Engineer: The feature that stands out on this target, a HicB family protein from Solidesulfovibrio magneticus, is a phenylalanine presented on a helix among acidic side chains. An antibody Fv is already modelled against that surface, and I want to learn which mutations improve it.
Target sequence: MKYKDFIGEFEYDAEAKFFHGRVVNIRDTVTFEGASASELEQALTDSVEDYLEFCRDLGREPDKPFSGKFN
Starting heavy and light chains: VH: QVQLVQSGGEVKKPGASVKVSCKASGYTSFNFGISWVRQAPGQGLEWMGWIHFKNGRTNYEQKFQGRVTMTTDTSTGTAYMELRSLTSDDTAVYYCARGYPSNAGGGGEGGMAVWGQGTTVTVSS VL: DIQLTQSPDSLAVSLGERATINCKSSQSLFDSFINKNYLAWYQQKPGQPPKLLIYWASDRLSGVPDRFSGSGSGTDFTLTISSLQAEDVAVYYCQQGYGGTATFGGGTKVDIK
Numbers run sequentially along each chain. What does the starting interface look like?

Analyst: The phenylalanine is target Phe54, and heavy Tyr100, Ala113 and Val114 all lie against it. Around it, heavy Arg98 forms a salt bridge with target Asp50, heavy Lys54 with Asp46, and heavy Arg57 with Glu33. Light Phe33 covers target Phe10, Glu11, Gly21 and Arg22. Every effect I report rests on how a structure prediction model scores the interface, so structures and outcomes alike are computed, not measured.

Engineer: The first step is heavy F32K/H52K with light Y98G, in CDR-H1, CDR-H2 and CDR-L3. Is this variant predicted to bind more strongly or more weakly than the starting design?

Analyst: Neither; it is predicted to be about on par, so the start remains the best design so far. Heavy Phe32 only grazes target Asp50, and Lys32 does no more. Heavy His52 has a slight contact with target Glu33 that Lys52 loses, and light residue 98 touches nothing steadily in either form. Hydrogen bonds from heavy Thr28 to Glu53 and heavy Tyr100 to Arg60 also go. The new positive charges probably add little because neither forms a salt bridge here.

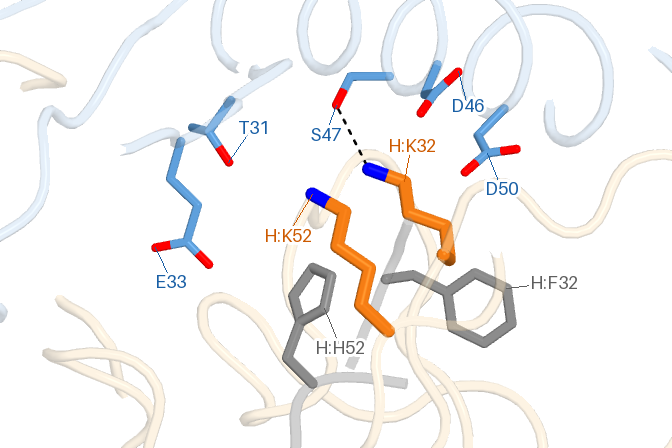
Close-up of heavy F32K and H52K, with old side chains gray, new ones orange and target residues blue, including Glu33 and Asp50. Dashes in these pictures mark polar contacts in a single prediction; the text counts only contacts that most of the models share.

Engineer: Next, from the same starting design, heavy T28R/P101L/A104N, one mutation in CDR-H1 and two in CDR-H3. Is it expected to keep, gain or lose binding?

Analyst: It is expected to keep it, with no real change, so the start stays in place. The pose shifts. Heavy Thr28 gives up its hydrogen bond to target Glu53, and Arg28 ends up against target Arg56, a like charge. Heavy residue 101 trades target Thr29 and Tyr51 for Phe54. Heavy Ala104 loses its place beside target Phe32 and its backbone hydrogen bond to Thr31, while Asn104 hydrogen-bonds to Ser47 and the backbone of Asp46. The salt bridge from heavy Lys54 to Asp46 is lost, so gains and losses may simply offset each other.

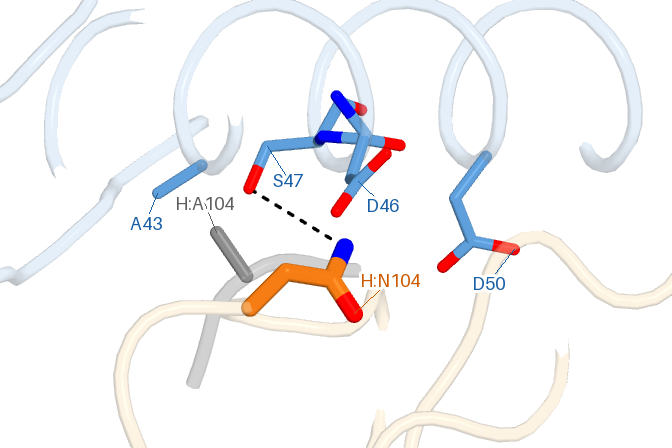
Close-up of heavy A104N, with the old binder laid onto the new pose, near target Ala43, Asp46, Ser47 and Asp50.

Engineer: If we swap in heavy T28H/A113V, does the modelled binder hold the target any differently?

Analyst: Not really; the prediction is the same as before, and the start is still the one to build on. Heavy His28 rests against target Glu53 where Thr28 hydrogen-bonds to it. Heavy Val113 stays against target Phe54, as Ala113 does. Both positions keep their neighbours, which probably explains the small effect.

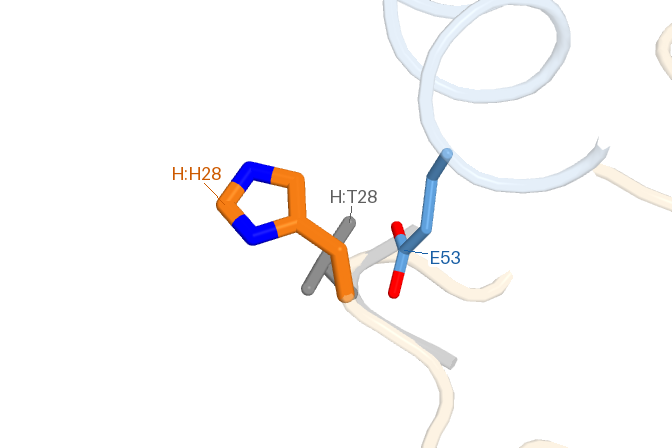
Close-up of heavy T28H beside target Glu53.

Engineer: Now heavy N103Q in CDR-H3 with light L61F in CDR-L2. Does the pair give the target a stronger predicted partner?

Analyst: Yes, a much stronger one by prediction, and it becomes the best design so far. Heavy Asn103 has only slight contact with target Thr31 and Ser47. Gln103 pairs backbone to backbone with Thr31 and lies against Phe32, Asp46 and Ser47. Light Leu61 grazes target Leu58, whereas Phe61 covers both Leu58 and Phe54. A larger aromatic ring plausibly suits that greasy patch, but the two mutations arrive together and the credit can't be divided.

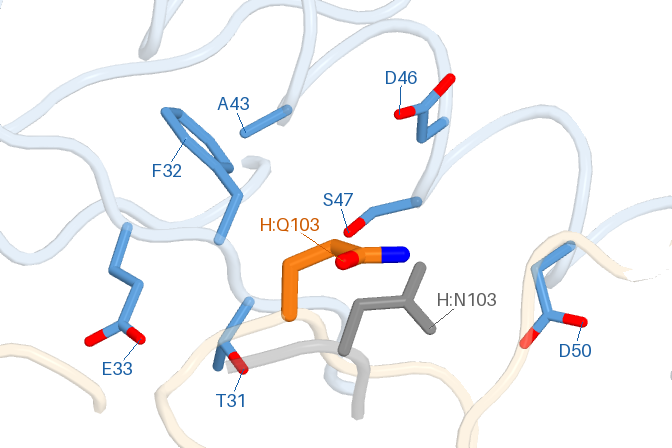
Close-up of heavy N103Q near target Thr31, Phe32, Asp46 and Ser47.

Engineer: Building on that, heavy F32K/Y100V/P101F. Is it predicted to be a stronger or weaker binder?

Analyst: Stronger, again by a large predicted margin, so it is carried forward. In this setting heavy Lys32 does form a salt bridge with target Asp50, which Phe32 can't. Heavy Val100 has less contact with target Phe54 than Tyr100 has. Heavy Pro101 touches Asp50, Tyr51 and Phe54, while Phe101 reaches Asp28, Val30, Tyr51, Phe54, Cys55 and Arg60. Added charge pairing and aromatic surface fit the gain, though no single mutation is isolated.

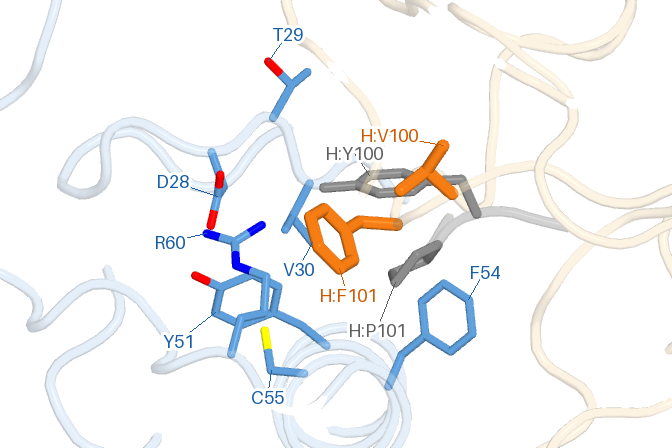
Close-up of heavy P101F and Y100V near target Val30, Tyr51, Phe54 and Arg60.

Engineer: On top of that, heavy Q103N, which restores the starting residue, and light I34Y in CDR-L1. Is this expected to keep, gain or lose binding?

Analyst: It is expected to gain binding, a plain improvement rather than a large one, and it becomes the best design so far. Heavy Asn103 keeps the backbone pairing with target Thr31, and its side chain now hydrogen-bonds to Thr31's backbone, with a further hydrogen bond to Ser47. Light Ile34 sits on target His20 and Arg22; Tyr34 sits on Arg22 and Thr31. The extra polar contacts may help, but again the two changes come together.

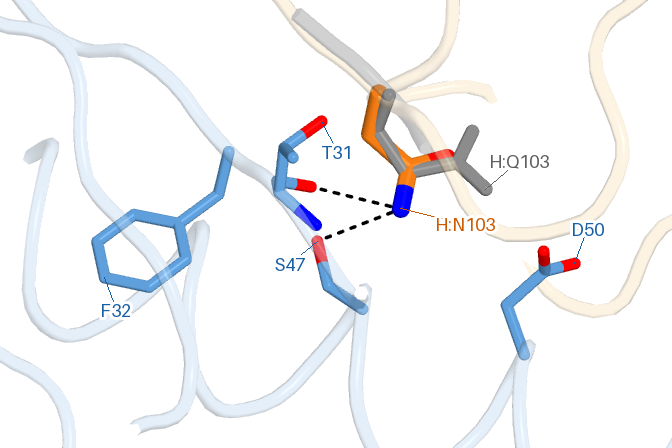
Close-up of heavy Q103N near target Thr31, Phe32, Ser47 and Asp50.

Engineer: From there, heavy S102G with light Y34I. Does the binder hold on any differently in the predictions?

Analyst: Yes, it loses much of its predicted hold, so the previous design stays. Heavy Ser102 makes only faint contact with target Thr29 and Thr31, and Gly102 keeps just a trace of the latter. Light Ile34 stays on target Arg22 but leaves Thr31. Hydrogen bonds to Thr31 from the heavy Asn103 side chain and the Ala104 backbone also disappear. That thinner contact with Thr31 is a likely reason, with neither mutation singled out.

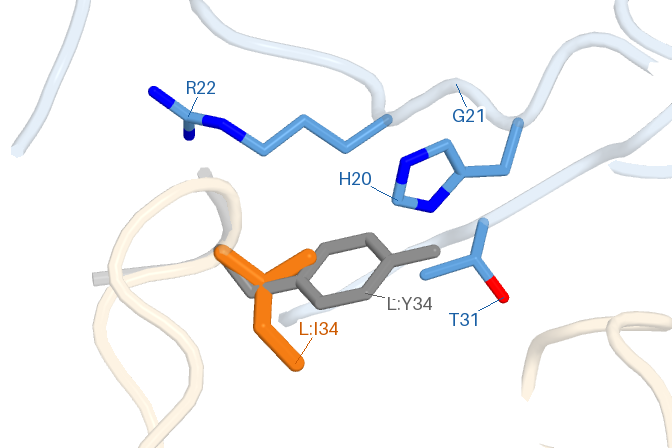
Close-up of light Y34I near target His20, Gly21, Arg22 and Thr31.

Engineer: Try heavy V100P/S102N, both in CDR-H3, on the same best design. Is it a stronger predicted partner?

Analyst: No, a far weaker one by prediction, and it is set aside. Heavy Pro100 actually lies more fully against target Phe54 than Val100 does, and Asn102 has only light contact, much like Ser102. Nearby, heavy Phe101 loses its backbone pairing with Thr31 and its contact with Cys55, and the Asn103 side chain loses its bond to Thr31's backbone. Those losses may matter, but the contacts don't fully explain so large a fall.

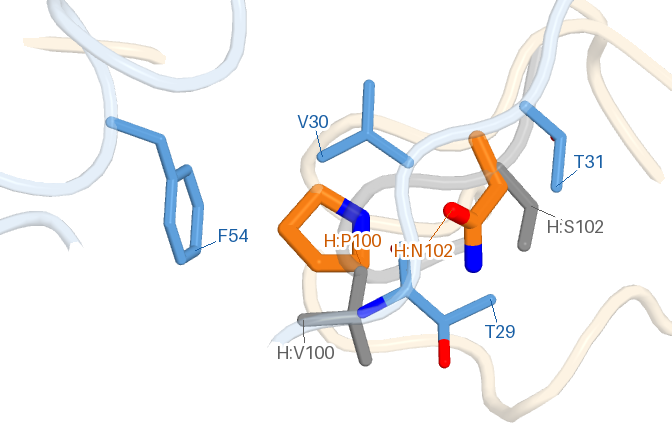
Close-up of heavy S102N and V100P near target Thr29, Val30, Thr31 and Phe54.

Engineer: Heavy A104I with light F33W enlarges two side chains. Stronger or weaker by prediction?

Analyst: Weaker, plainly so, and the best design so far is unchanged. Heavy Ile104 still touches target Thr31, Phe32 and Glu33, but the backbone hydrogen bond to Thr31 that Ala104 makes is gone. Light Trp33 gains a hydrogen bond to target Glu11, yet loses contact with Phe10 and the backbone hydrogen bond to Arg22. The extra bulk probably costs more than it brings, at one position or both.

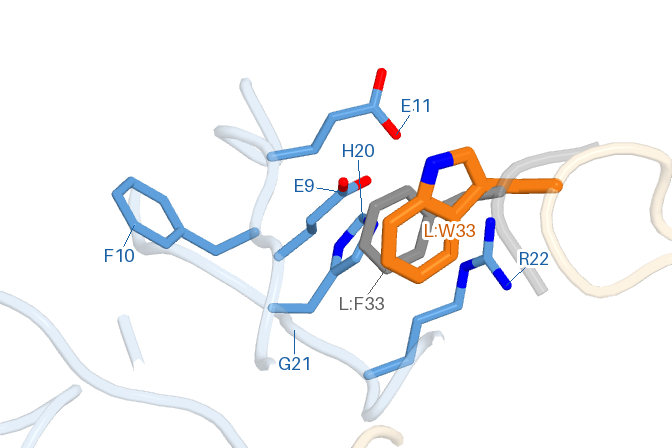
Close-up of light F33W near target Phe10, Glu11, Gly21 and Arg22.

Engineer: What of heavy F101G with light F33L/F61Y? Is binding expected to be kept, gained or lost?

Analyst: Expected to be lost, by a large margin, so nothing carries forward. Heavy Phe101 spans target Asp28, Val30, Tyr51, Phe54 and Cys55, light Phe33 covers the strand residues from Phe10 to Arg22, and light Phe61 sits on Phe54 and Leu58. The variant has no placement reliable enough to read new contacts from. Removing two aromatic rings and adding a polar group to a third is a plausible cause, but the three can't be separated.

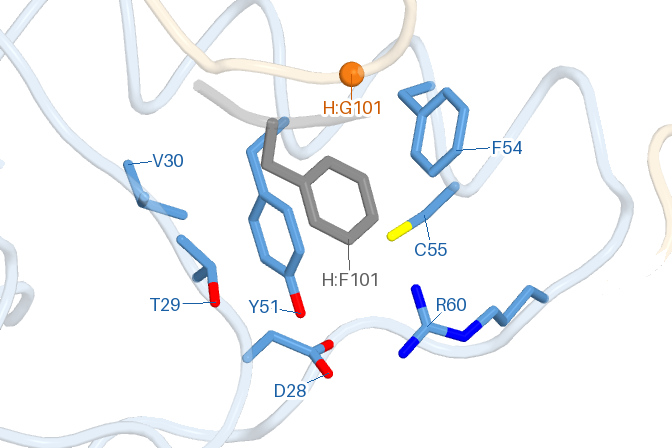
Close-up of heavy F101G near target Val30, Tyr51, Phe54 and Cys55.

Engineer: If we swap in heavy V100Y/F101P with light Y34I, does the predicted hold change?

Analyst: Yes, it loses hold badly in the predictions, and the best design stays. Heavy Tyr100 gains contact with target Phe54 and a hydrogen bond to Arg60. Heavy Pro101, however, touches only Thr29 and Val30, giving up Phe101's wide contact, and light Ile34 leaves Thr31. Backbone hydrogen bonds to Thr31 from heavy Asn103 and Ala104 also go. Tyr100's gains evidently don't make up for the rest, perhaps because so much aromatic surface is lost at 101.

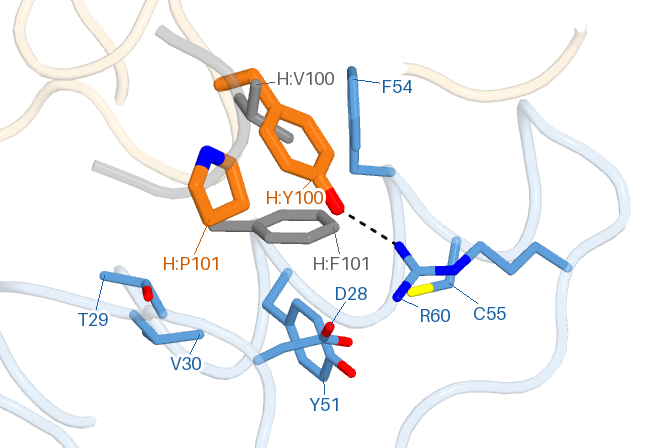
Close-up of heavy F101P and V100Y near target Val30, Tyr51, Phe54 and Arg60.

Engineer: Heavy V100H/G105L, both in CDR-H3: a stronger predicted partner than the best design so far?

Analyst: No, a far weaker one is predicted, so it is dropped. Heavy His100 rests more firmly on target Phe54 than Val100 does. Heavy Leu105 keeps Gly105's backbone hydrogen bond to Glu33 and adds contact with Phe18, Glu33 and Gly34. Elsewhere, heavy His52 and Asn55 lose their contacts with Glu33, and Asn31 leaves Ala43. Leucine's bulk may disturb these neighbours, though His100 could contribute.

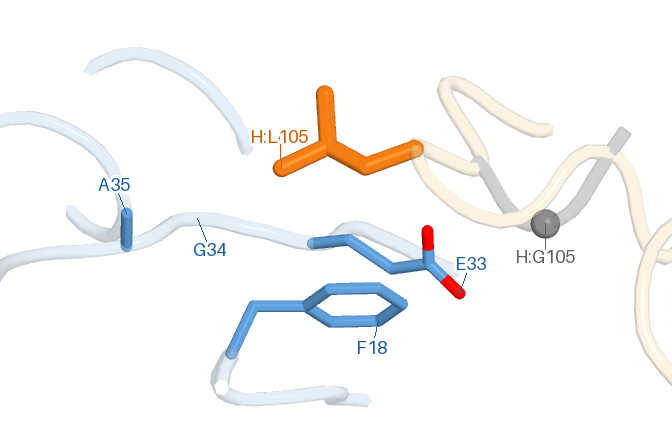
Close-up of heavy G105L, with the old binder laid onto the new pose, near target Phe18, Glu33, Gly34 and Ala35.

Engineer: Next is heavy R57W with light W56L, both in second CDR loops. Stronger or weaker by prediction?

Analyst: Weaker, by a wide predicted margin, leaving the best design in place. Heavy Arg57 forms a salt bridge with target Glu33 and lies along Phe18; light Trp56 rests on target Thr29. No trustworthy pose emerges for the variant, so its new contacts are unknown. Tryptophan can't replace arginine's charge, which is a likely part of the fall, but light W56L may share in it.

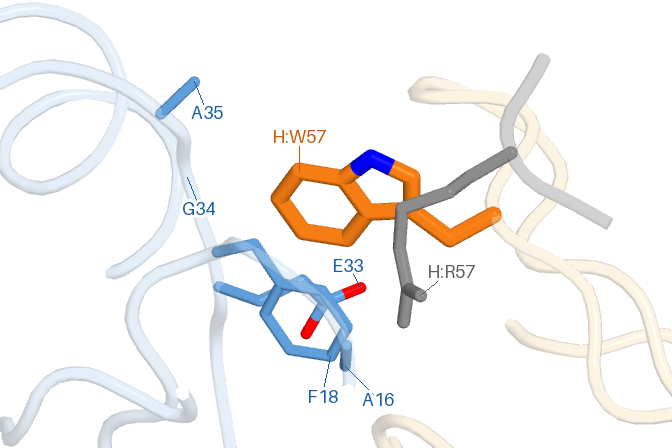
Close-up of heavy R57W near target Phe18, Glu33 and Gly34.

Engineer: Then heavy A104L with light W56F/S62Y. Is binding expected to hold?

Analyst: No, a large loss is expected, and the variant is not kept. Heavy Ala104 contacts target Thr31, Phe32 and Glu33 and hydrogen-bonds to Thr31 through its backbone; Leu104 retains only a slight touch on Glu33. Light Phe56 still covers target Thr29. Light Tyr62 reaches Leu58 and Arg60, but Ser62's hydrogen bond to Leu58's backbone is gone. Leucine is probably too large for the space at 104, though the other mutations can't be excluded.

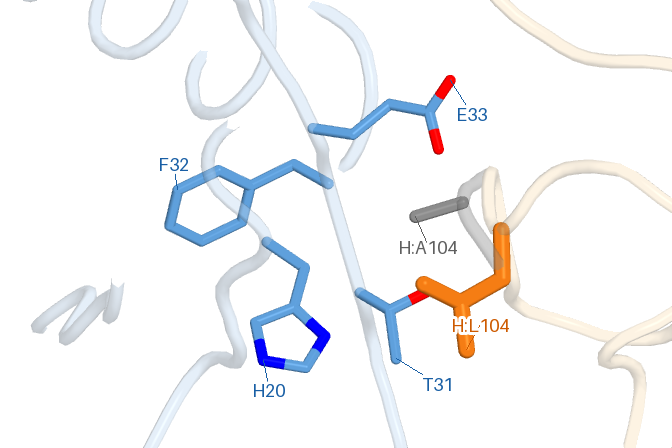
Close-up of heavy A104L near target His20, Thr31, Phe32 and Glu33.

Engineer: With heavy V114I and light N35Y, does the modelled binder behave any differently?

Analyst: Not really; it is predicted to match the best design so far, which therefore stays. Heavy Ile114 sits on target Phe54 just as Val114 does. Light Asn35 brushes target Asn71, and Tyr35 makes fuller contact with Asn71 and Arg22. The first swap keeps size and greasiness similar; why the added contact from Tyr35 brings no gain is not clear.

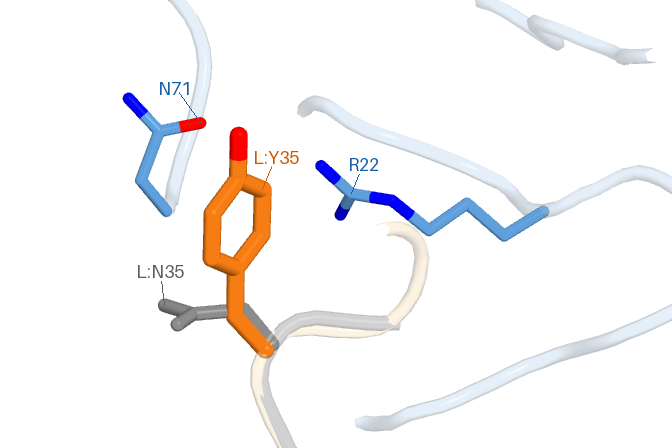
Close-up of light N35Y near target Arg22 and Asn71.

Engineer: Does heavy H52Q/S102A make a stronger predicted partner?

Analyst: No, an equivalent one by prediction, so again nothing changes. Heavy Gln52 stays against target Glu33 as His52 does, and Ala102 sits a little more firmly on Thr31 than Ser102. Heavy Lys54 regains a salt bridge with Asp46, while Phe101 loses its backbone pairing with Thr31. These shifts probably balance out.

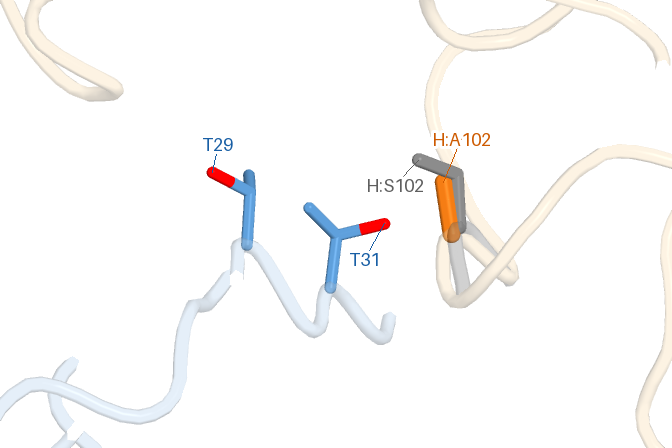
Close-up of heavy S102A near target Thr29 and Thr31.

Engineer: And heavy T28I/S102D, in CDR-H1 and CDR-H3: stronger or weaker by prediction?

Analyst: Far weaker by prediction, so the design from the sixth step remains. Heavy Thr28 hydrogen-bonds to target Asp50 and touches Glu53, while Ser102 lies lightly by Thr29 and Thr31. The variant's pose is too uncertain to show what replaces them. Isoleucine can't make threonine's side-chain hydrogen bond, and Asp102 adds negative charge to an interface facing many acids; either could contribute.

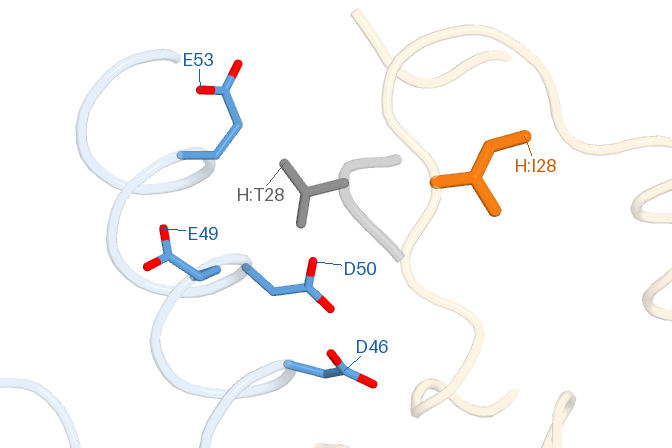
Close-up of heavy T28I near target Asp46, Glu49, Asp50 and Glu53.

Engineer: Which design is best overall, and how does it differ from the start?

Analyst: The sixth-step design is, with a confident predicted interface and a large predicted improvement over the start. It carries heavy F32K/Y100V/P101F and light I34Y/L61F; heavy residue 103 is asparagine again.
Final heavy and light chains: VH: QVQLVQSGGEVKKPGASVKVSCKASGYTSFNKGISWVRQAPGQGLEWMGWIHFKNGRTNYEQKFQGRVTMTTDTSTGTAYMELRSLTSDDTAVYYCARGVFSNAGGGGEGGMAVWGQGTTVTVSS VL: DIQLTQSPDSLAVSLGERATINCKSSQSLFDSFYNKNYLAWYQQKPGQPPKLLIYWASDRFSGVPDRFSGSGSGTDFTLTISSLQAEDVAVYYCQQGYGGTATFGGGTKVDIK

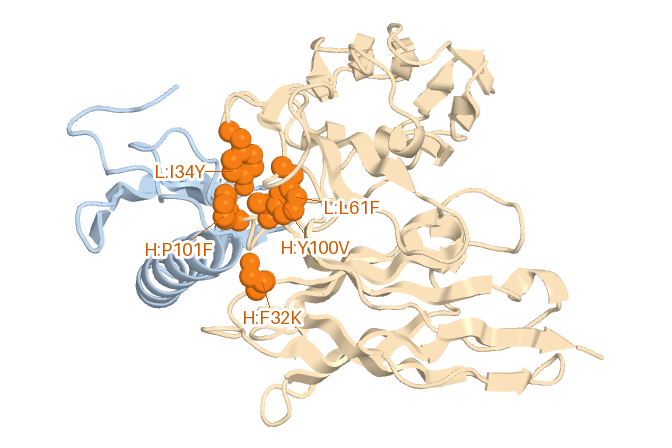
The whole final complex, with the target pale blue, the binder pale orange, and side chains that differ from the start shown as orange spheres.

Engineer: What, then, does this target want from a binder?

Analyst: The predictions favor aromatic cover over target Phe54 and its surroundings, supplied by heavy Phe101 and light Phe61. Glycine or proline at heavy 101 appears only in variants that fall far, though always with other mutations. On the target's strand, light Phe33 looks well matched; tryptophan and leucine there both come with losses.

The acids want positive partners: heavy Arg98 and Lys32 for Asp50, and heavy Arg57 for Glu33. Position matters as much as charge, since Lys32 helps form a salt bridge in one setting and not in another.

Along target Thr31, the predictions favor a small residue at heavy 104, where isoleucine and leucine accompany losses, and asparagine at 103 for its hydrogen bonds. Keep glycine at heavy 105, and be wary of glycine, asparagine or aspartate at 102, where alanine is tolerated. Light Tyr34 seems preferable to isoleucine, but that is never tested alone. Heavy 52 and 114 and light 35 tolerate the changes tried in the best design, so they offer room to vary but no demonstrated gain.

Above all, avoid trading charge at heavy 57 for bulk, or crowding the Thr31 edge. Most mutations arrive in groups, so these are leanings to test singly, and whether any of these designs truly binds is unknown.